# Shaping a minibinder against a GNAT acetyltransferase

A tryptophan, with its broad indole ring, sits on a strand in the binding site of this target, an acetyltransferase (GNAT) domain-containing protein from *Chitinimonas taiwanensis*. The binder is a helical miniprotein of 67 residues. All structures and binding effects here come from computation, and none has been measured.

Target sequence: MFASPMSLTLARFTPADLAAARSLTLAALHSTAYLSPGEIDALLEHCCANYAQCMAEGDAHLFLKCLQGDEMVGLMLVKAYWNLAELYIRPASQGSGAGQALLAQALLQCRTRSPRGHLRANASRNAEGFYRRHGFVDFPLAQSLPYGCVPLVYPFD

Starting binder: MLSEEEFKEEVEKLKELIKVFQEEGVKFDEKFLKMFKKLEKKAKKGEFDEKELNKVLFEFMIYVKQW

Structure prediction before any mutation:
């Protein structure tokens, strides 16, 4: 066997992870063709501020990292156990199963803790297929979201 | 380049989105709402500013993403 599934581990996000999260987020945002360089920089700063704030708020949110060895290859932030606000996978680690592992944990932990009976995601265009393959469906809106983002929902029955 | 009609359409779509997300519980601050009102006023006057529209669209997405 020349390649085996790489060992992926999930862990809680800590303040020591902020630099790696910034680097990972920046790399993921550079794949976004519809954002200008200035918009990427601004969004990165908003994401990093959101990471720091949510860590300070502790167990009010689900905030996980995905490691492959010692390297952070993914992160996920579900605000208040219902709003999947951030899900970033390092571009070189696309297809590794990191996103699937993170999302599976979100579904597991949020099923009983979501105050809304569902998970919501306003998916980027490049992430839409991933969410739909994992059971997310259209969240009805009369108007399309900016940047081609897609409003999706995973209902907990 | 957006036409006058396209610019007005985008502003009306954003108006509806803001209303929907406010009703769902998103708290748009006063600064953002003033930016939107300024954009809406320009649309009524036929004064097109795609940079300003894109700025308001970007800020809207931050609010709904990080809600």
């Amino acid at each position: 066997m020349f390649a085996s599934p790489m060992s992926l581990t999930l862990a809680r996000f800590t303040p020591a992870d902020l630099a790696a999260a910034r680097s990972l987020t920046l790399a993921a945002l550079h794949s976004t063709a519809y954002l200008s360089p200035g918009e990427i920089d601004a969004l990165l700063e908003h994401c990093c501020a959101n990471y720091a704030q949510c860590m300070a708020e502790g167990d009010a949110h689900l905030f996980l990292k995905c490691l492959q060895g010692d390297e952070m290859v993914g992160l996920m932030l579900v605000k208040a156990y219902w709003n999947l606000a951030e899900l970033y996978i390092r571009p070189a680690s696309q297809g590794s199963g990191a996103g699937q592992a993170l999302l599976a944990q979100a579904l597991l932990q949020c099923r009983t803790r979501s105050p809304r009976g569902h998970l919501r995601a306003n998916a980027s265009r490049n992430a839409e297929g991933f969410y739909r393959r994992h059971g997310f469906v259209d969240f009805p809106l009369a108007q399309s979201l900016p940047y081609g983002c897609v409003p999706l929902v995973y209902p907990f029955d | 380049m957006l036409s006058e009609e396209e610019f007005k359409e985008e502003v009306e779509k954003l108006k509806e989105l803001i209303k929907v997300f406010q009703e769902e519980g998103v708290k748009f601050d006063e600064k953002f709402l003033k930016m939107f009102k300024k954009l809406e006023k320009k649309a009524k006057k036929g004064e097109f500013d795609e940079k300003e529209l894109n700025k308001v669209l970007f800020e809207f997405m931050i609010y709904v993403k990080q809600w």

Every replacement is in the binder. Each mutant is built from, and compared with, the current lead, the best design so far.

## The first helix and the tail

The first mutant, L17A with K65S, is far less likely to bind, by the model. In the starting binder, Leu17 on the first helix rests against target Gln143, while Lys65 in the C-terminal tail forms a salt bridge with target Glu86 and hydrogen bonds to Tyr88 and the Ala85 backbone. Shortening both plausibly removes these supports, but the mutant has no reliable pose to inspect.

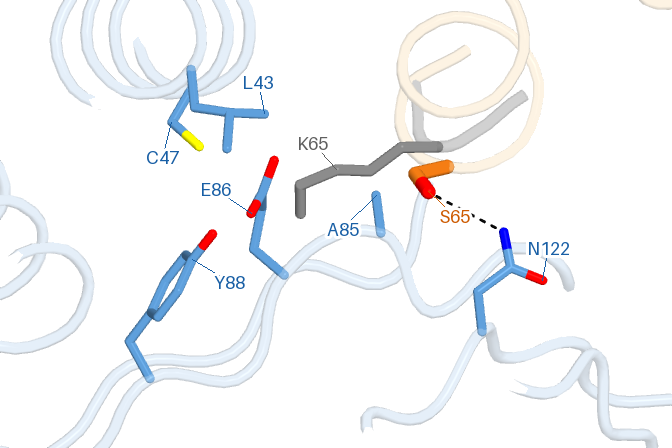
K65S near target Ala85, Glu86 and Tyr88, with the old side chain gray, the new one orange and target residues blue. Here and below, any dashes link polar atoms that lie close in one sampled model; the discussion ignores those that don't recur across predictions.

With L17V and Q66A, predicted binding is weaker. Valine still reaches target Gln143. The binder's Gln66 lies against target His46 and hydrogen bonds to its backbone, whereas alanine only grazes Ala85 and Glu86. Binder Met61 also loses target Pro146 and Cys149, so the cost may be spread widely.

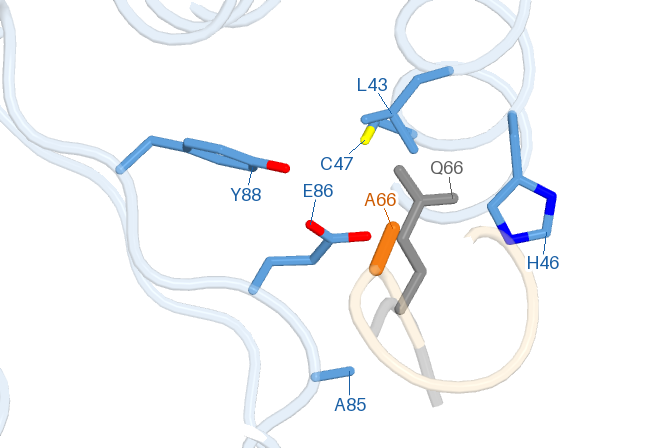
Q66A near target His46, Ala85 and Glu86, with the old binder laid onto the new pose.

F21Y with I62L comes out behind in the prediction. On the first helix, Phe21 covers target Leu141 and Leu145; tyrosine keeps only Leu145 and finds no partner for its hydroxyl. On the third helix, Leu62 keeps isoleucine's contacts with target Leu43 and His46 and adds a backbone hydrogen bond to the latter. An unpaired hydroxyl beside a nonpolar patch could explain the drop.

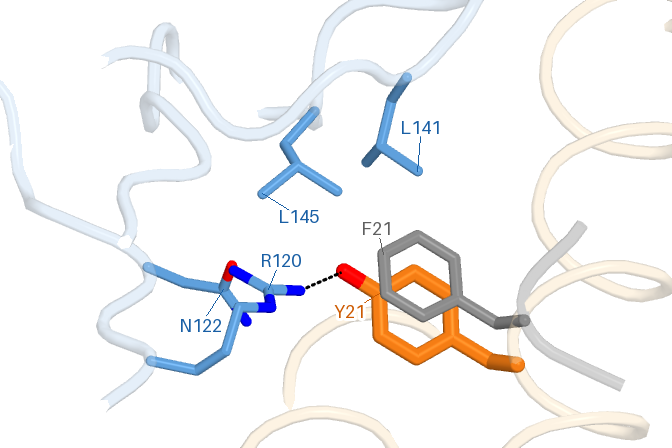
F21Y among target Arg120, Asn122, Leu141 and Leu145.

L57F with K65E gives a poorer predicted binder. Either residue at binder position 57 rests on target Pro146. Glutamate at 65, however, gives up the salt bridge to target Glu86 and lies by Ser124 and Cys149 in a shifted pose. Repulsion between the acidic side chains is a plausible cause.

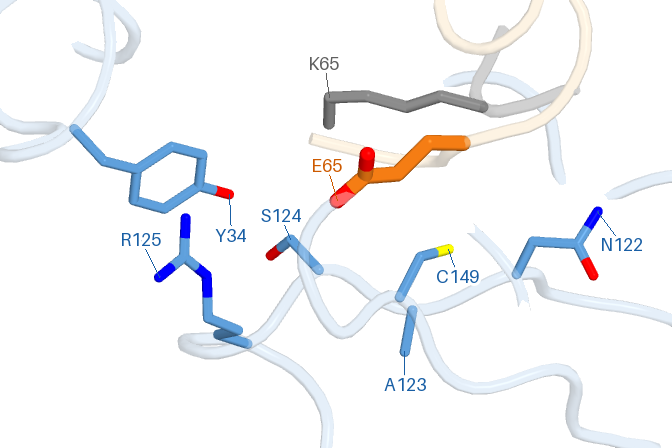
K65E near target Asn122, Ser124 and Cys149, with the old binder laid onto the new pose.

## The third helix and the loop around target Pro146

The mutant carrying L17F and F58Y ranks far lower. In the current lead, Leu17 meets target Gln143, and Phe58 nestles among target Glu39, Ala42, Leu43 and Tyr147. Both replacements add bulk and may crowd these places, though the model settles on no trustworthy pose that could show it.

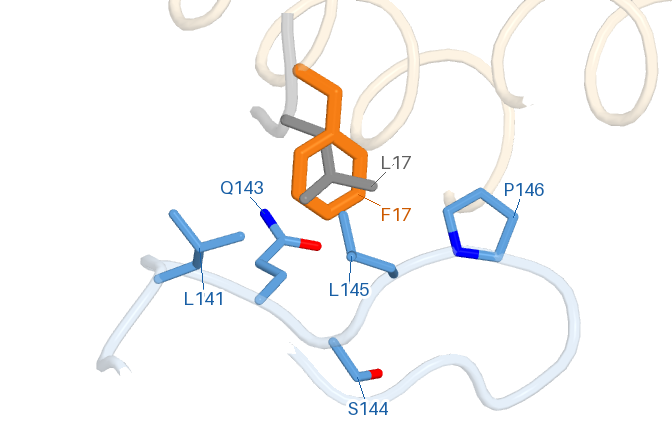
L17F beside target Gln143, Leu145 and Pro146.

Predicted binding is weaker for N54T with F60G. Binder position 54 only brushes target Tyr147 either way, but glycine loses nearly all of Phe60's contact with target Pro146. Aromatic rings stack well on proline, and glycine tends to loosen helices, so F60G is the likelier culprit.

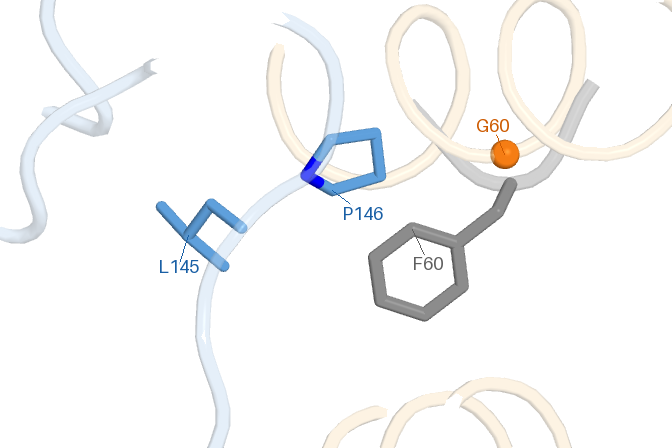
F60G beside target Leu145 and Pro146.

## The strand face around target Trp82 and Asn122

V26Y with V64I comes out ahead in the prediction and becomes the current lead. Val26, in the loop after the binder's first helix, has no lasting target contact. Tyrosine reaches target Trp82 and Asn83 and hydrogen bonds to Arg120 and Asn122, as suits a polar-tipped ring on a mixed aromatic and polar surface. Ile64, on the third helix, adds packing against target Leu145 and a backbone hydrogen bond to Asn122. Either replacement could be responsible. The tail also rearranges: binder Trp67 leaves target Trp82, and Lys65 now lies by target Asn122, Ser124 and Cys149.

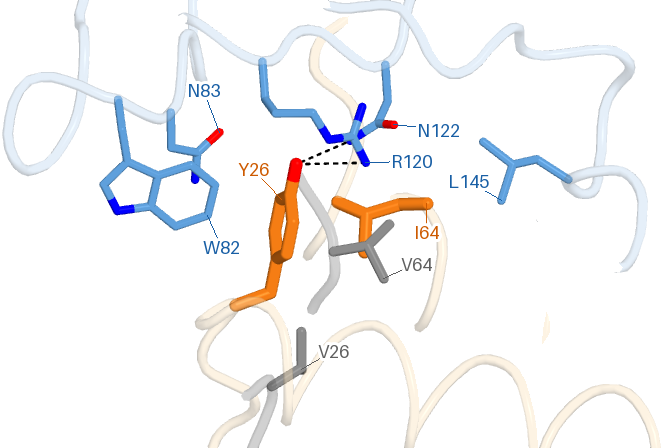
V26Y and V64I with target Trp82, Asn83, Arg120, Asn122 and Leu145.

L17T with G25A is a much poorer predicted binder. Threonine still touches target Gln143, although binder Lys13 no longer does, and alanine, like glycine, just skims target Trp82 and Arg116. These contacts do not explain so large a fall. Threonine may weaken the helix, or the loop may need glycine's flexibility.

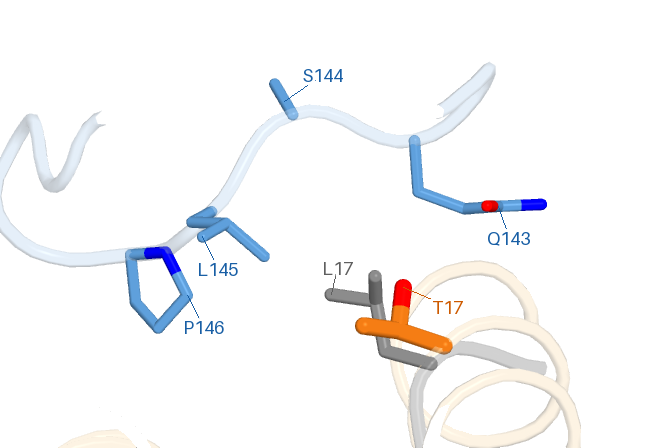
L17T beside target Gln143, Leu145 and Pro146.

Combining F58V and K65R makes binding less likely, by the model. Val58 retains target Glu39 and Tyr147, and Arg65 has the same neighbors as the lysine, so the contacts offer little explanation. Valine may simply cover less surface than a ring.

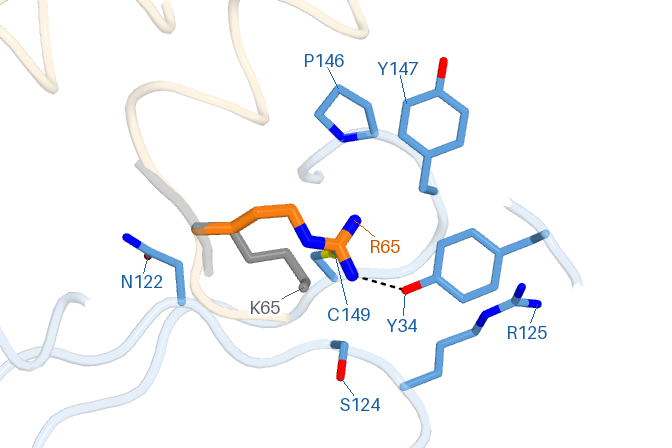
K65R among target Asn122, Ser124 and Cys149.

L17M with F21A falls far behind in the prediction. Methionine trades target Gln143 for Pro146, and alanine abandons Phe21's packing on target Asn122, Leu141 and Leu145. Uncovering those leucines probably costs a good deal, though the methionine may contribute.

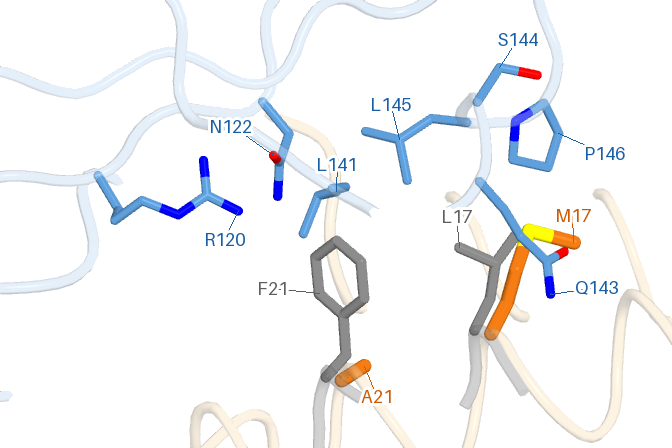
L17M and F21A near target Asn122, Leu141, Gln143, Leu145 and Pro146.

F21Y and I62L, now made alongside Tyr26 and Ile64, give stronger predicted binding, and both are carried forward. This time Tyr21 keeps both target leucines and hydrogen bonds to target Arg120 and Asn122, while binder Tyr26 gives up its bond to Arg120. Leu62 holds target Leu43 and His46 but releases Ala42. The same pair ranks lower in the starting background, which suggests that the hydroxyl pays off only when the pose offers it partners.

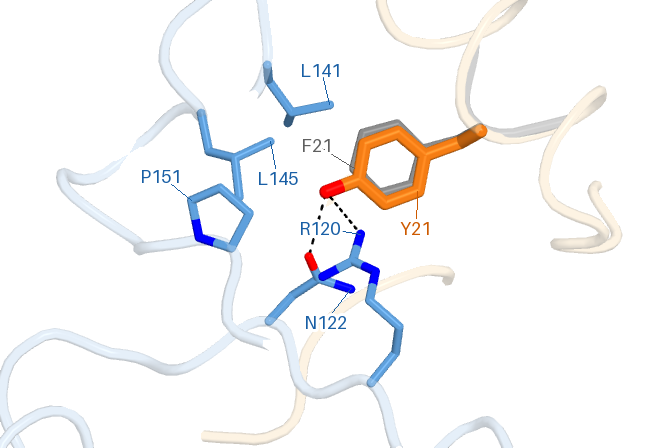
F21Y with target Arg120, Asn122, Leu141 and Leu145.

## The tail and the strands around target Leu84

M35E with Q66S leaves predicted binding about the same. Position 35, on the binder's second helix, stays clear of the target. Gln66 now lies on target Ala85 and Glu86 and hydrogen bonds to Tyr131. Serine instead tucks against target Leu84 and Ala121 and bonds to the backbones of Leu84, Asn122 and Ser124, apparently an even exchange.

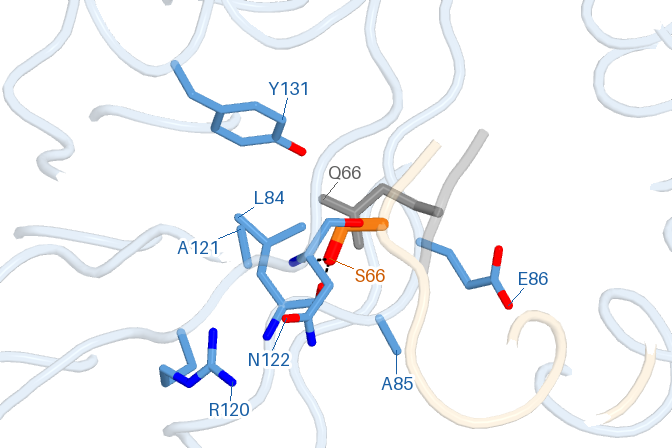
Q66S among target Leu84, Ala121, Asn122 and Tyr131.

M61F with Q66S ranks level with the current lead. On the third helix, phenylalanine keeps methionine's contacts with target Tyr147 and Cys149 but loses Pro146. Serine again swaps target Tyr131 for backbone hydrogen bonds, with no evident net gain.

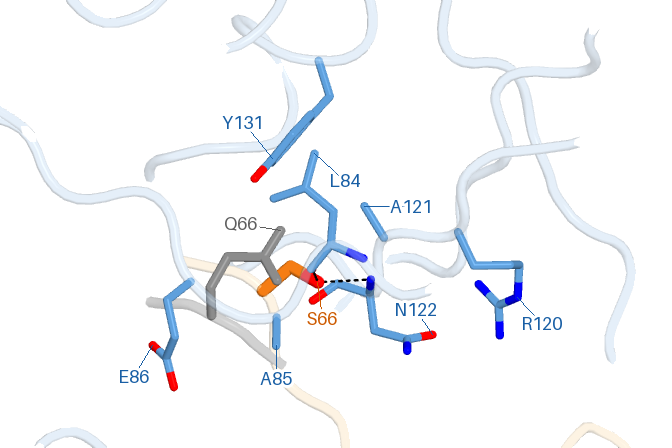
Q66S near target Leu84, Ala121 and Asn122.

For E40D with Q66S, the prediction hardly moves. Binder position 40, on the second helix, has no steady partner on the target with either acid. Ser66 makes the same backbone bonds, so serine seems tolerated but insufficient by itself.

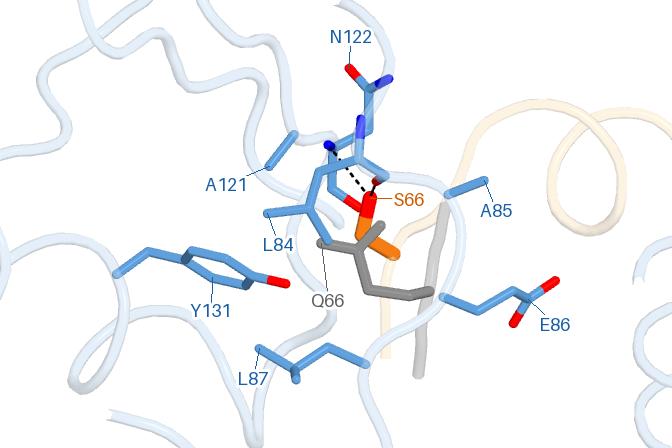
Q66S beside target Leu84, Ala85, Ala121 and Asn122.

Q66S with W67G is a better predicted binder and becomes the current lead. Ser66 again bonds to the backbones of target Leu84 and Asn122. The binder's terminal Trp67 packs against target Leu35, Leu43 and Tyr88, whereas glycine only skirts the strand from Ala85 to Tyr88, and Ser124. Since the other serine mutants show no gain, the glycine probably matters, alone or with serine. Shedding the bulky ring may let the tail settle more comfortably.

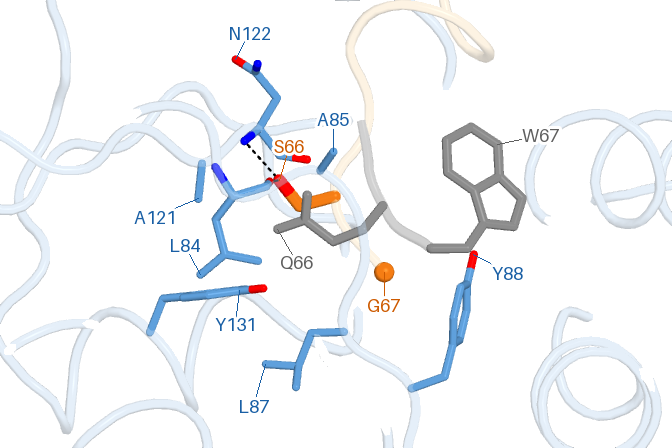
Q66S and W67G with target Leu84, Ala85, Tyr88, Ala121 and Asn122.

## The third helix near target Tyr147

M61F with Y63V is about as likely to bind as the current lead, by the model. Met61 now touches only target Tyr147, and phenylalanine adds Leu35 and Cys149. Valine loses most of Tyr63's contact with target His46. These changes may cancel, or both may be minor.

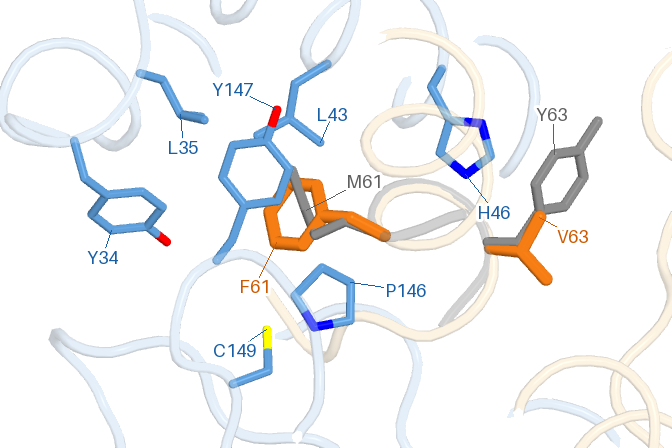
M61F and Y63V near target Leu35, His46, Tyr147 and Cys149.

Pairing E40D with M61F brings no real change in predicted binding. Asp40 stays off the interface, and Phe61 again reaches target Leu35, Tyr147 and Cys149. With binder Tyr63 intact, this suggests that the ring's extra contacts add little.

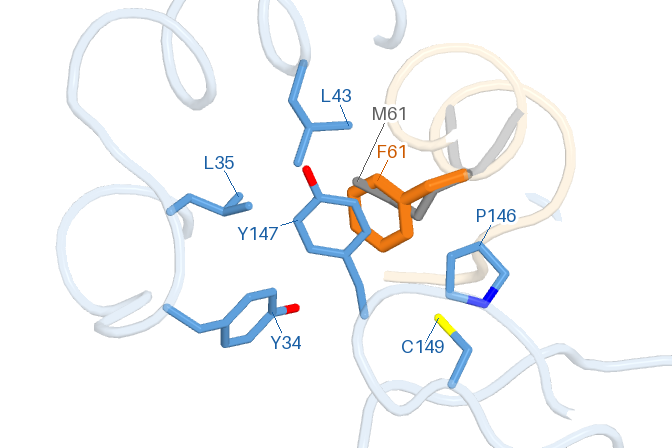
M61F among target Leu35, Tyr147 and Cys149.

Q22K with M61F also ties in the prediction. Position 22, on the binder's first helix, makes no lasting contact as glutamine or lysine, while Phe61 rests on target Tyr147 and Cys149. This spot seems to accept either methionine or phenylalanine.

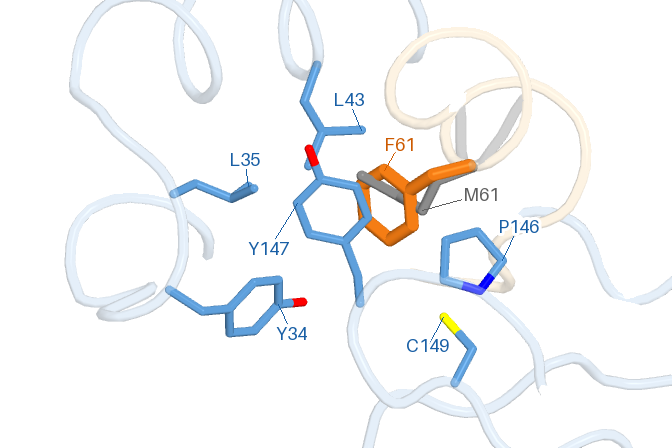
M61F beside target Pro146, Tyr147 and Cys149.

## The whole interface

The best design carries F21Y, V26Y, I62L, V64I, Q66S and W67G. It ranks far above the start in predicted binding, and its modelled interface is confident.

Final binder: MLSEEEFKEEVEKLKELIKVYQEEGYKFDEKFLKMFKKLEKKAKKGEFDEKELNKVLFEFMLYIKSG

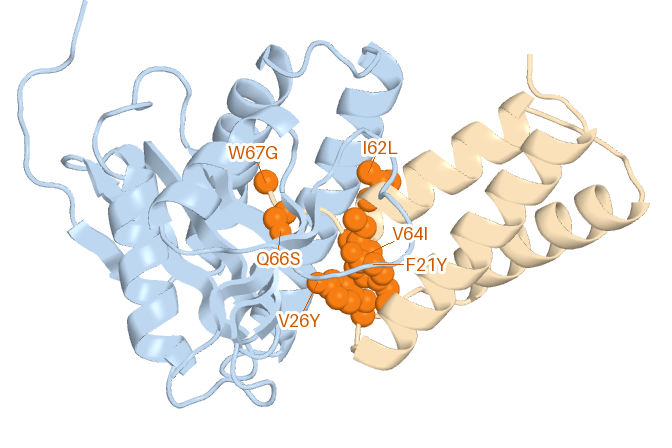
The final complex, with the target pale blue, the binder pale orange and side chains that differ from the start as orange spheres.

The predictions favor a binder that pairs nonpolar packing with hydrogen bonds around target Asn122. Tyrosines suit binder positions 21 and 26, covering target Leu141, Leu145 and Trp82 while bonding to Asn122, although Tyr21 is favored only alongside Tyr26 and Ile64. Nearby, binder Glu24 forms a salt bridge with target Arg120. The third helix supplies nonpolar side chains: Leu57 and Phe60 on target Pro146, Phe58 and either methionine or phenylalanine at 61 on Tyr147, Leu62 on Leu43 and His46, and Ile64 by Asn122. The tail does best ending in small residues, with Ser66 bonding to the target's backbone and glycine after it.

The predictions argue against stripping the rings from binder positions 21, 58 or 60, and for keeping Leu17, Gly25, Phe58 and Lys65, though Lys65 has no steady contact in the final model. Every mutant altering those residues ranks lower, but each carries a second replacement, so the blame cannot be assigned to any one position.